# Reading a nanobody interface on a WYL domain

The nanobody covers a surface made mostly of beta strands on a WYL domain-containing protein from Bacillales, where isoleucines and leucines lie among polar and charged side chains. Every structure and binding effect here comes from computation, not measurement.

Target sequence: MKYILRKHMEEKVPLEIIYLSEQGKITQRKIQVLEIYPGHIHAFCFLRQTKRTFKMNNILSARLIKAKYDQSG

Starting nanobody: DVQLVESGGGSVQAGGSLRLSCAASGRIDSNYVFAWFRQAPGKEREFVVAIDLGSGYTSYADSVKGRFTISVDNAKDTVYLQMNSLKPEDTAVYYCAAIRFGPYSSEPDFYWGLGTQVTVSS

Structure prediction before any mutation:
């Protein structure tokens, strides 16, 4: 997990995650990682337009967003 | 569509083991996350474990870490949950789920199995 988070920050390419919320809901979010900690990250969430804390163990999958397939759909 | 069929549930004494299977009816590729959830009577459904088929990254709920292991048989499109050192609090209906990124970063594509009952007696 930390490898793709660092790659996202180094390449300045948006990150998309599949995330398990605290309510147990599976969500898909576009984020900009701000800080990486051992058990969580601080990131800007484009859907919420605010900074959020994401638990590392609750990030089930992550991918780099490239080209025009991002949020414009 | 992906259809999921869980099996391997049953009754066992505390300290025992069970192995659950989740067979996918469609072709599964590296873009899927497979997960197990469980729901005990009177409680909300809770996350147990997931594996990202592309990266091999696994995520375990703290309550099962060290006791449960997820694995994949790529040849049979089947995901397994090995449950060791079972406790009465592990009693629940266990659901398999297949999850992948949706096409426009809106919602993930999400498929649920029907569930298999696990009962752990003290």
């Amino acid at each position: 997990m930390k490898y793709i988070l660092r790659k996202h920050m180094e390449e300045k390419v948006p990150l998309e995650i599949i995330y398990l919320s605290e309510q147990g809901k599976i969500t898909q979010r576009k984020i900009q990682v701000l800080e990486i900690y051992p058990g969580h990250i601080h990131a800007f969430c484009f859907l919420r337009q605010t900074k959020r804390t994401f638990k590392m163990n609750n990030i089930l999958s992550a991918r780099l967003i490239k080209a025009k397939y991002d949020q414009s759909g | 569509d992906v259809q999921l069929v869980e099996s391997g549930g049953g009754s066992v004494q505390a300290g025992g083991s069970l192995r659950l299977s989740c067979a996918a009816s469609g072709r599964i590729d590296s873009n899927y996350v497979f997960a197990w959830f469980r729901q005990a009577p009177g409680k909300e459904r809770e996350f147990v474990v997931a594996i990202d088929l592309g990266s091999g990254y696994t995520s375990y709920a703290d309550s099962v870490k060290g006791r449960f292991t997820i694995s994949v048989d790529n040849a049979k499109d089947t995901v397994y949950l090995q449950m060791n050192s079972l406790k009465p609090e592990d009693t629940a209906v266990y659901y398999c789920a297949a999850i992948r990124f949706g096409p426009y970063s809106s919602e993930p594509d999400f498929y649920w199995g029907l569930g298999t009952q696990v009962t752990v007696s003290s």

Numbering runs sequentially along each chain, without an antibody scheme. Edits are always in the binder, and each step is made on and compared with the best design so far.

## CDR3 and CDR2 on the target's strands

Step 1. In CDR3, Phe101 lies against target Glu16, Ile17, Ile18, Gln28 and Ser61 through Arg63, while Glu107 grazes target Gln28. Assume F101P and E107L are introduced. Is binding predicted to drop?

Result: No, it is predicted to stay level, and the edits are set aside. Both new residues only skim the target. The contacts do not explain why losing the ring costs so little.

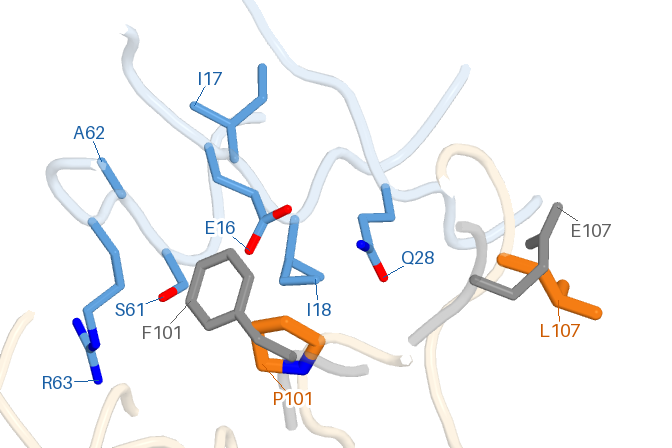
F101P and E107L near target Ile18, Gln28 and Arg63, with old side chains gray, new ones orange and target residues blue. Here and below, any dashes link polar atoms that lie close in one sampled model; the discussion ignores those that don't recur across predictions.

Step 2. Phe101 spans that same patch, and binder Ser106 brushes target Gln28. Do F101L and S106D leave predicted binding intact?

Result: No, they impair it severely. Asp106 reaches target Arg29 and Leu47, but Leu101 retains only Ile18, Gln28 and Arg63. Reduced coverage may contribute, though proline's tolerance shows it cannot be the whole explanation.

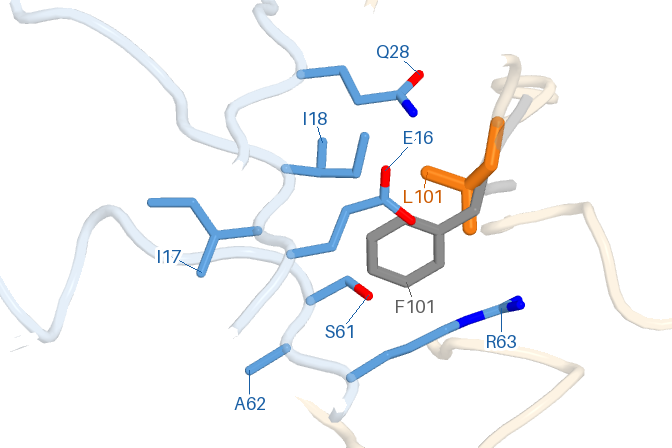
F101L among target Glu16, Ile18, Gln28 and Arg63.

Step 3. Asp52 in CDR2 hydrogen-bonds to target Ser61, and Tyr104 in CDR3 hardly meets target Asp70. What would you expect from D52E with Y104L?

Result: Expect roughly unchanged binding, so neither is kept. Glu52 preserves the hydrogen bond, as a similar acid might, and Leu104 settles against target Glu16 and Ile65 without evident benefit.

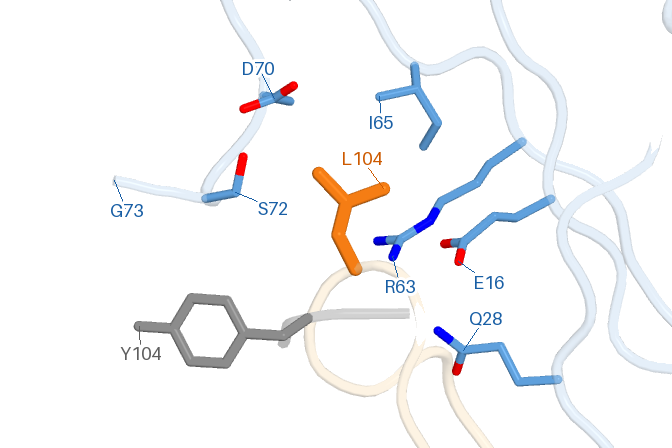
Y104L near target Glu16, Ile65 and Asp70.

Step 4. Tyr57 in CDR2 rests on target Met1, and Pro108 in CDR3 on target Ile26, Thr27 and Gln28. Would you regret ordering Y57M with P108L?

Result: Not really; predicted binding is about the same, and the starting design stays. Met57 adds target Leu60 and Leu108 adds Ile18, suggesting that both sites accept flexible nonpolar side chains.

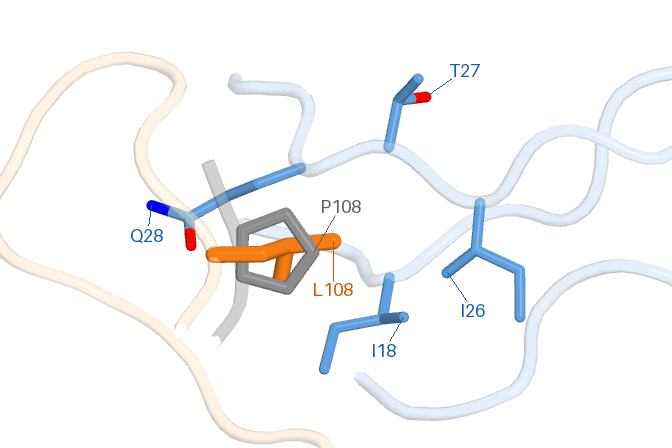
P108L beside target Ile18, Ile26, Thr27 and Gln28.

Step 5. In CDR3, Ile99 nestles against target Ile18 and Ile26, while Ser105 skims target Glu16 and Gln28. What happens to binding with I99Y and S105T?

Result: It is predicted to get much weaker. Tyr99 loses target Ile26, and Thr105 has no lasting contact. A bulky ring may fit poorly between the isoleucines, although either edit could be responsible.

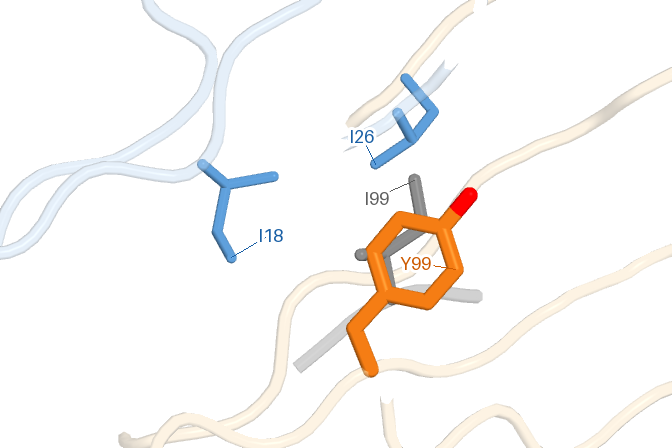
I99Y beside target Ile18 and Ile26.

Step 6. Phe101 covers its broad patch, including target Ser61, and Phe110 in CDR3 leans on target Ile26. Determine whether predicted binding rises after F101Y and F110V.

Result: Yes, it rises, and both edits are carried forward. Tyr101 keeps most of the ring's packing and hydrogen-bonds to target Ser61 and its backbone. Val110 still meets Ile26, and binder Asp52 gains a salt bridge to target Arg63. The added hydroxyl plausibly helps, but it is not tested alone.

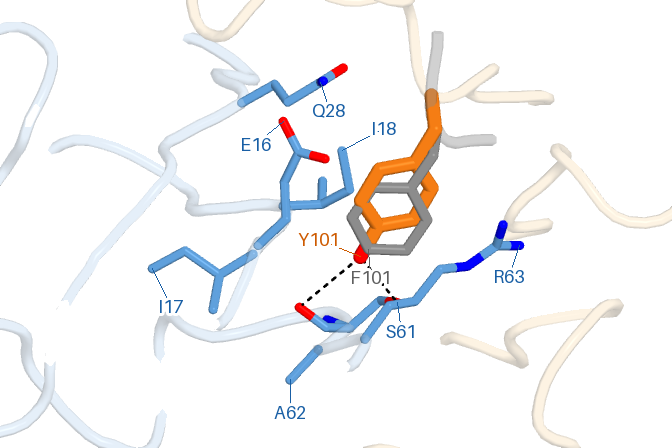
F101Y among target Glu16, Ile18, Gln28, Ser61 and Arg63.

## Around the target's lysine and arginines

Step 7. Gly54 in CDR2 barely reaches target Arg63, while binder Glu107 now forms a salt bridge with target Lys25. Assume G54L and E107S are introduced. Is binding predicted to drop?

Result: No, it is predicted to hold steady, and neither edit is kept. Leu54 lies against target Arg63, while Ser107 gives up the salt bridge. A gain and a loss may cancel.

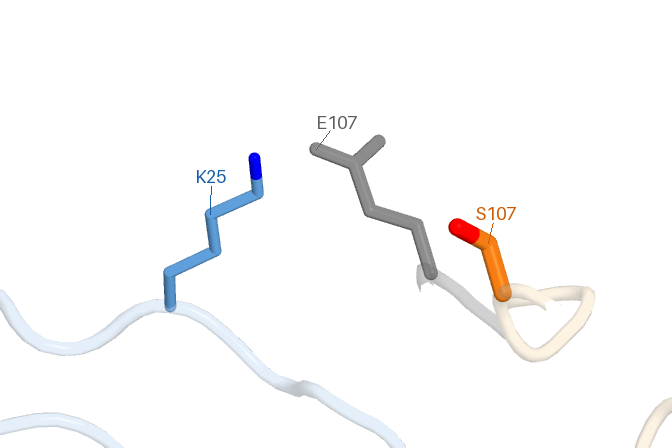
E107S beside target Lys25.

Step 8. The backbone of Gly102 in CDR3 hydrogen-bonds to target Gln28, and that of Ser106 now bonds to target Gln28 and Arg29. Do G102L and S106D leave predicted binding intact?

Result: Yes, they improve it, and both join the best design so far. Those backbone bonds persist, while Asp106 packs against target Leu47 and forms salt bridges with Arg29 and Arg48. Charge pairing is a likely reason, though Leu102 may contribute. S106D also appears in step 2, so its accompanying changes seem to matter.

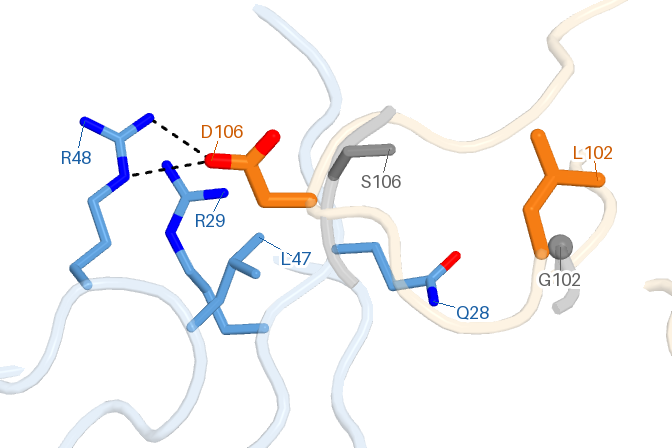
S106D and G102L near target Gln28, Arg29, Leu47 and Arg48.

Step 9. Binder Tyr57 touches target Met1 and Ser61, and Pro108 sits on target Ile18 and Ile26 through Gln28. What would you expect from Y57L with P108Y?

Result: Expect far weaker binding. Leu57 makes only glancing contact. Tyr108 hydrogen-bonds to the backbone of target Ile26 but loses packing on it and Ile18, and binder Ser55 and Ser59 lose hydrogen bonds. The large ring may displace the binder, or Tyr57 may be missed.

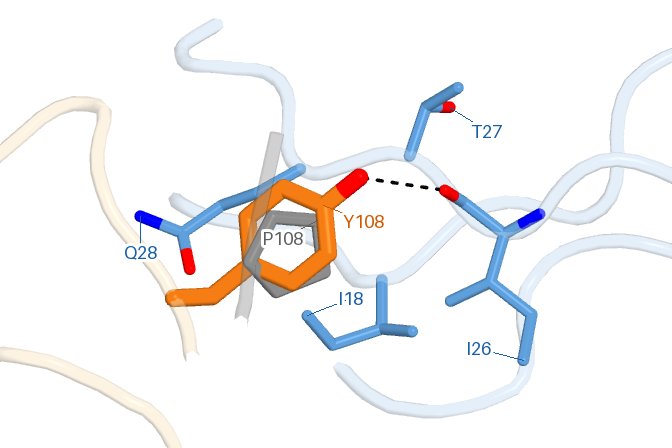
P108Y beside target Ile18, Ile26, Thr27 and Gln28.

Step 10. Binder Asp52 engages target Ser61 and Arg63, while Asp106 pairs with target Arg29 and Arg48. Would you regret ordering D52Q with D106V?

Result: Probably; predicted binding gets worse. Gln52 only brushes target Ser61, and Val106 keeps Leu47 and the backbone bond to Gln28. Neither neutral residue can form salt bridges, which may account for the decline.

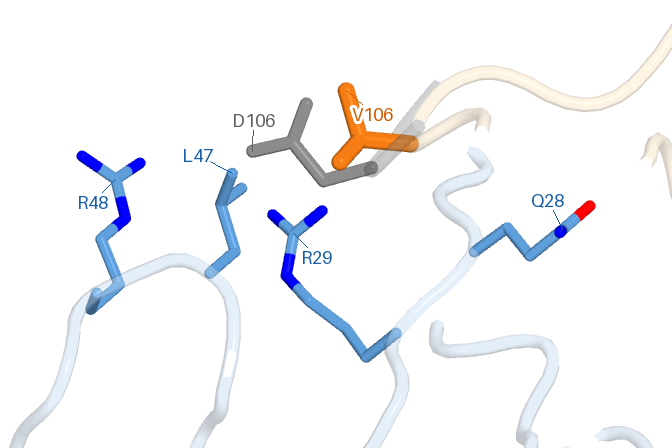
D106V near target Arg29, Leu47 and Arg48.

Step 11. Tyr32 in CDR1 grazes target Arg63, and Asp106 sits against target Arg29, Leu47 and Arg48. What happens to binding with Y32G and D106G?

Result: It is predicted to weaken. Gly32 makes no steady contact, Gly106 keeps only backbone bonds, and binder Asp52 loses its bridge to target Arg63. Besides removing side chains, the glycines may loosen their loops.

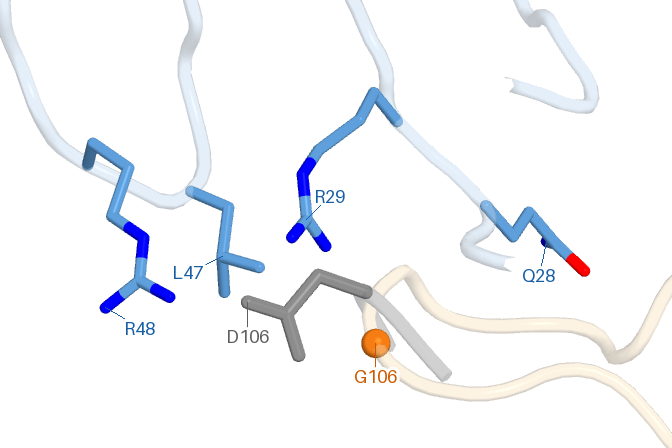
D106G near target Gln28, Arg29, Leu47 and Arg48.

Step 12. Binder Asp106 bridges to the target's arginine pair, and Val110 touches target Ile26. Determine whether predicted binding rises after D106K and V110S.

Result: No, it falls. Lys106 retains the backbone bonds and target Leu47 but brings positive charge toward the arginines, while Ser110 lets go of Ile26. Either change could be costly.

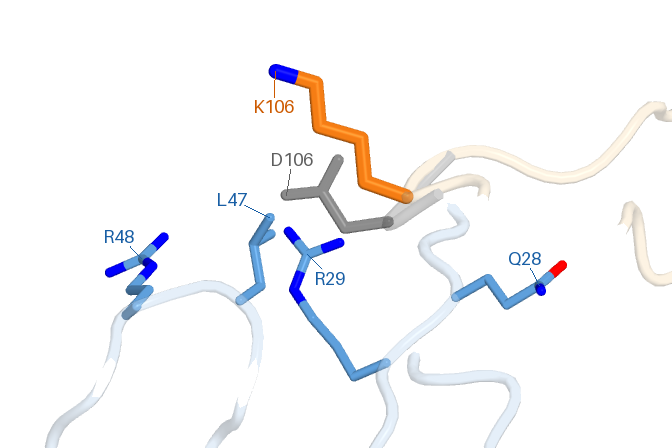
D106K near target Arg29, Leu47 and Arg48.

## The Gln28 strand and its neighbors

Step 13. Binder Ser105 hydrogen-bonds through its backbone to target Gln28, and Pro108 covers target Ile18 and Ile26 through Gln28. Assume S105K and P108V are introduced. Is binding predicted to drop?

Result: No, it is predicted to stay level, and the edits are left out. Lys105 preserves the bond, which needs no particular side chain. Val108 loses target Ile18 but seems compact enough to fit along the strand.

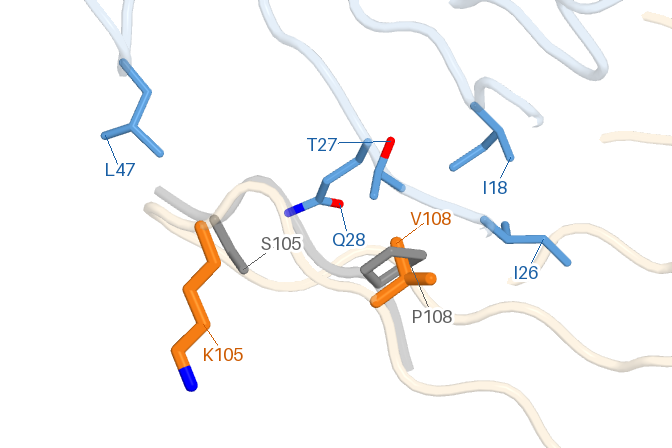
P108V and S105K near target Ile26, Thr27 and Gln28.

Step 14. Binder Tyr101 lies across target Glu16, Ile17, Ile18, Gln28 and Arg63, and Val110 meets target Ile26. Do Y101T and V110L leave predicted binding intact?

Result: No, they impair it. Leu110 still touches target Ile26, whereas Thr101 hydrogen-bonds to Glu16 but loses Ile17, Ile18 and Arg63. A small polar residue may suit this partly nonpolar patch poorly.

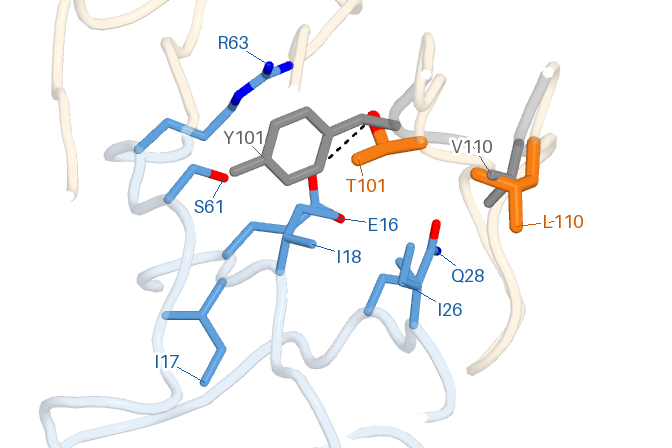
Y101T and V110L near target Glu16, Ile18, Ile26 and Gln28.

Step 15. Binder Ile99 contacts target Ile18 and Ile26, and Asp106 holds target Arg29 and Arg48. What would you expect from I99M with D106S?

Result: Expect weaker binding. Met99 keeps both isoleucines and adds target Leu60, while Ser106 keeps the backbone bonds without the salt bridges. The missing charge is a plausible cause, though the methionine is not cleared.

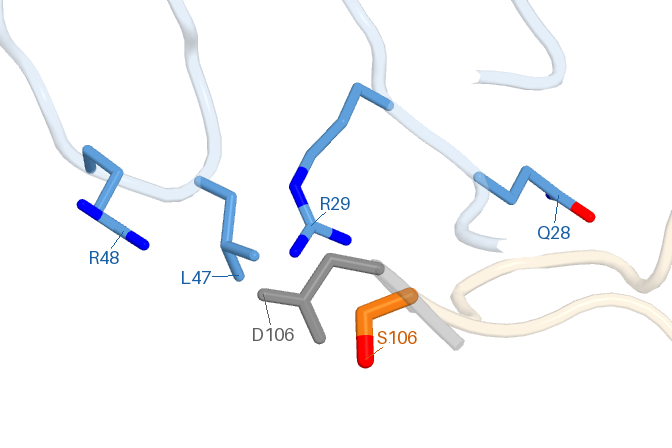
D106S near target Gln28, Arg29, Leu47 and Arg48.

Step 16. Binder Gly54 scarcely touches target Arg63, and Asp106 combines its salt bridges with backbone bonds to target Gln28 and Arg29. Would you regret ordering G54R with D106P?

Result: Not really; predicted binding is about unchanged, and neither edit is adopted. Arg54 packs against target Arg63 despite their like charges. Pro106 loses the salt bridges but keeps the backbone contacts and target Leu47. Added packing or a stiffer loop may compensate, so the aspartate appears replaceable in some settings.

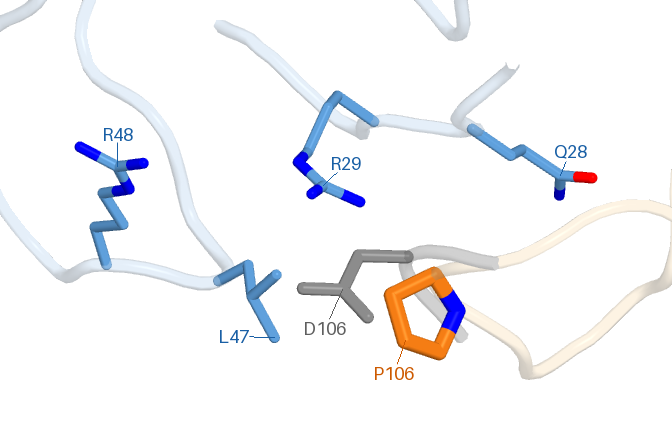
D106P near target Gln28, Arg29, Leu47 and Arg48.

## The Ile18 and Arg63 patch

Step 17. Binder Tyr101 stretches from target Ile18 to Arg63, while Asp106 anchors at target Gln28, Arg29 and Arg48. What happens to binding with Y101N and D106K?

Result: It is predicted to weaken sharply. Asn101 retains only target Ile18, and Lys106 barely reaches Gln28, its backbone bonds gone. CDR3 seems to lose its hold at both sites.

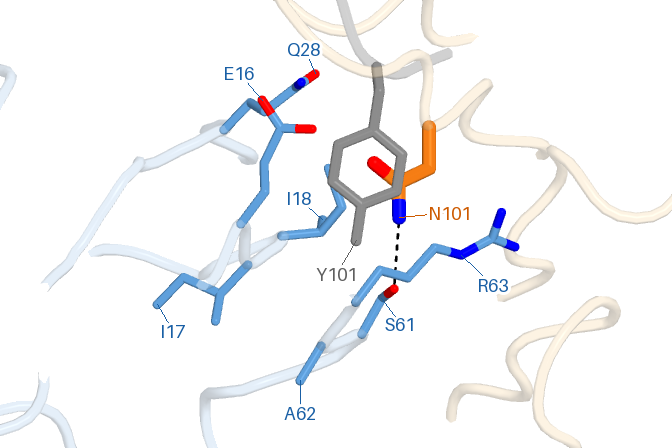
Y101N among target Glu16, Ile18, Gln28 and Arg63.

Step 18. Binder Tyr101 and Pro108 both touch target Ile18 and Gln28. Determine whether predicted binding rises after Y101N and P108F.

Result: No, it falls steeply. Asn101 hydrogen-bonds to target Gln28 and Arg63 but covers less surface, and Phe108 loses Ile18. The outcome echoes both the earlier asparagine at 101 and the earlier ring at 108, so either may be at fault.

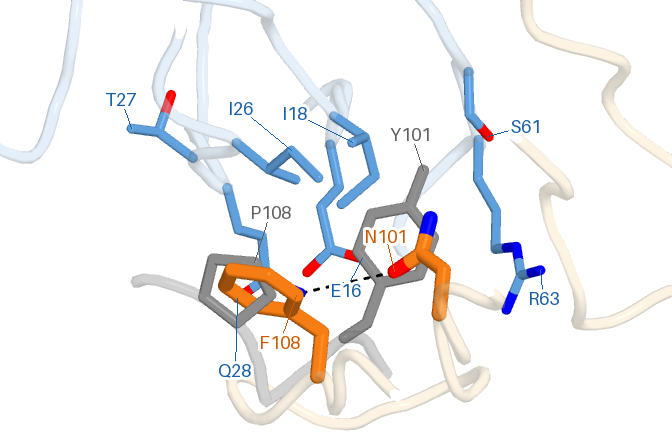
Y101N and P108F near target Ile18, Ile26, Gln28 and Arg63.

Step 19. Val33 in CDR1 rests on target Ser61, and binder Gly54 just brushes target Arg63. Assume V33A and G54L are introduced. Is binding predicted to drop?

Result: No, it is predicted to rise, and both edits are kept. Ala33 eases away from target Ser61. Leu54 and binder Asp52 pack against Arg63, and the backbone of binder Tyr32 hydrogen-bonds to it. Enclosing the arginine probably helps, but G54L brings no net gain in step 7, so the credit stays with the pair.

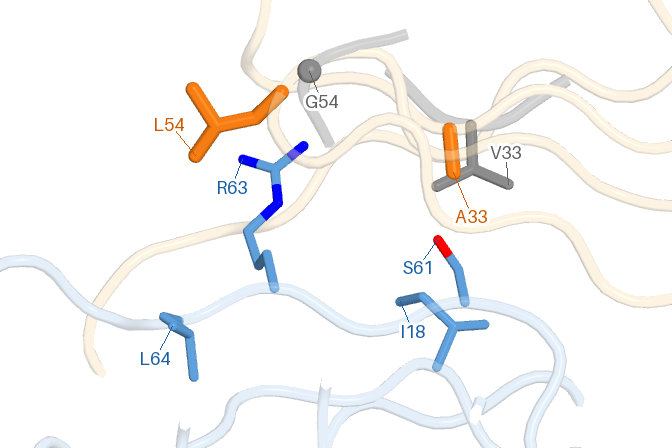
V33A and G54L near target Ser61 and Arg63.

## What this target wants

The best design overall carries V33A, G54L, F101Y, G102L, S106D and F110V. It is predicted to bind far better than the start, with a confidently modelled interface.

Final sequence: DVQLVESGGGSVQAGGSLRLSCAASGRIDSNYAFAWFRQAPGKEREFVVAIDLLSGYTSYADSVKGRFTISVDNAKDTVYLQMNSLKPEDTAVYYCAAIRYLPYSDEPDVYWGLGTQVTVSS

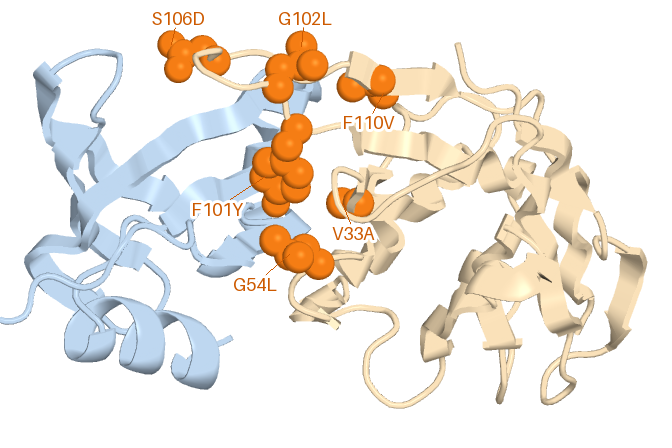
The final complex, with the target pale blue, the binder pale orange and side chains that differ from the start as orange spheres.

The predictions favor nonpolar cover for target Ile18 and Ile26, supplied by binder Ile99, Pro108 and Val110, with framework Phe37 and Trp112 alongside. Binder Phe47 and Ala50 likewise cover target Leu60. At binder position 101 they favor tyrosine, which combines broad packing with a hydrogen bond to target Ser61, although proline is tolerated in one pairing.

The target's positive charges suit acidic partners: binder Asp106 for Arg29 and Arg48, Asp52 for Arg63, and Glu107 for Lys25. Binder Leu54 adds packing on Arg63, and the CDR3 backbone hydrogen-bonds to target Gln28 and Arg29.

Because every step pairs its edits, the warnings are inferences. The predictions argue against aromatic rings at binder positions 99 and 108, leucine or small polar residues at 101, and giving up Asp106, especially for lysine. Only the proline replacement at 106, paired with Arg54, holds predicted binding level.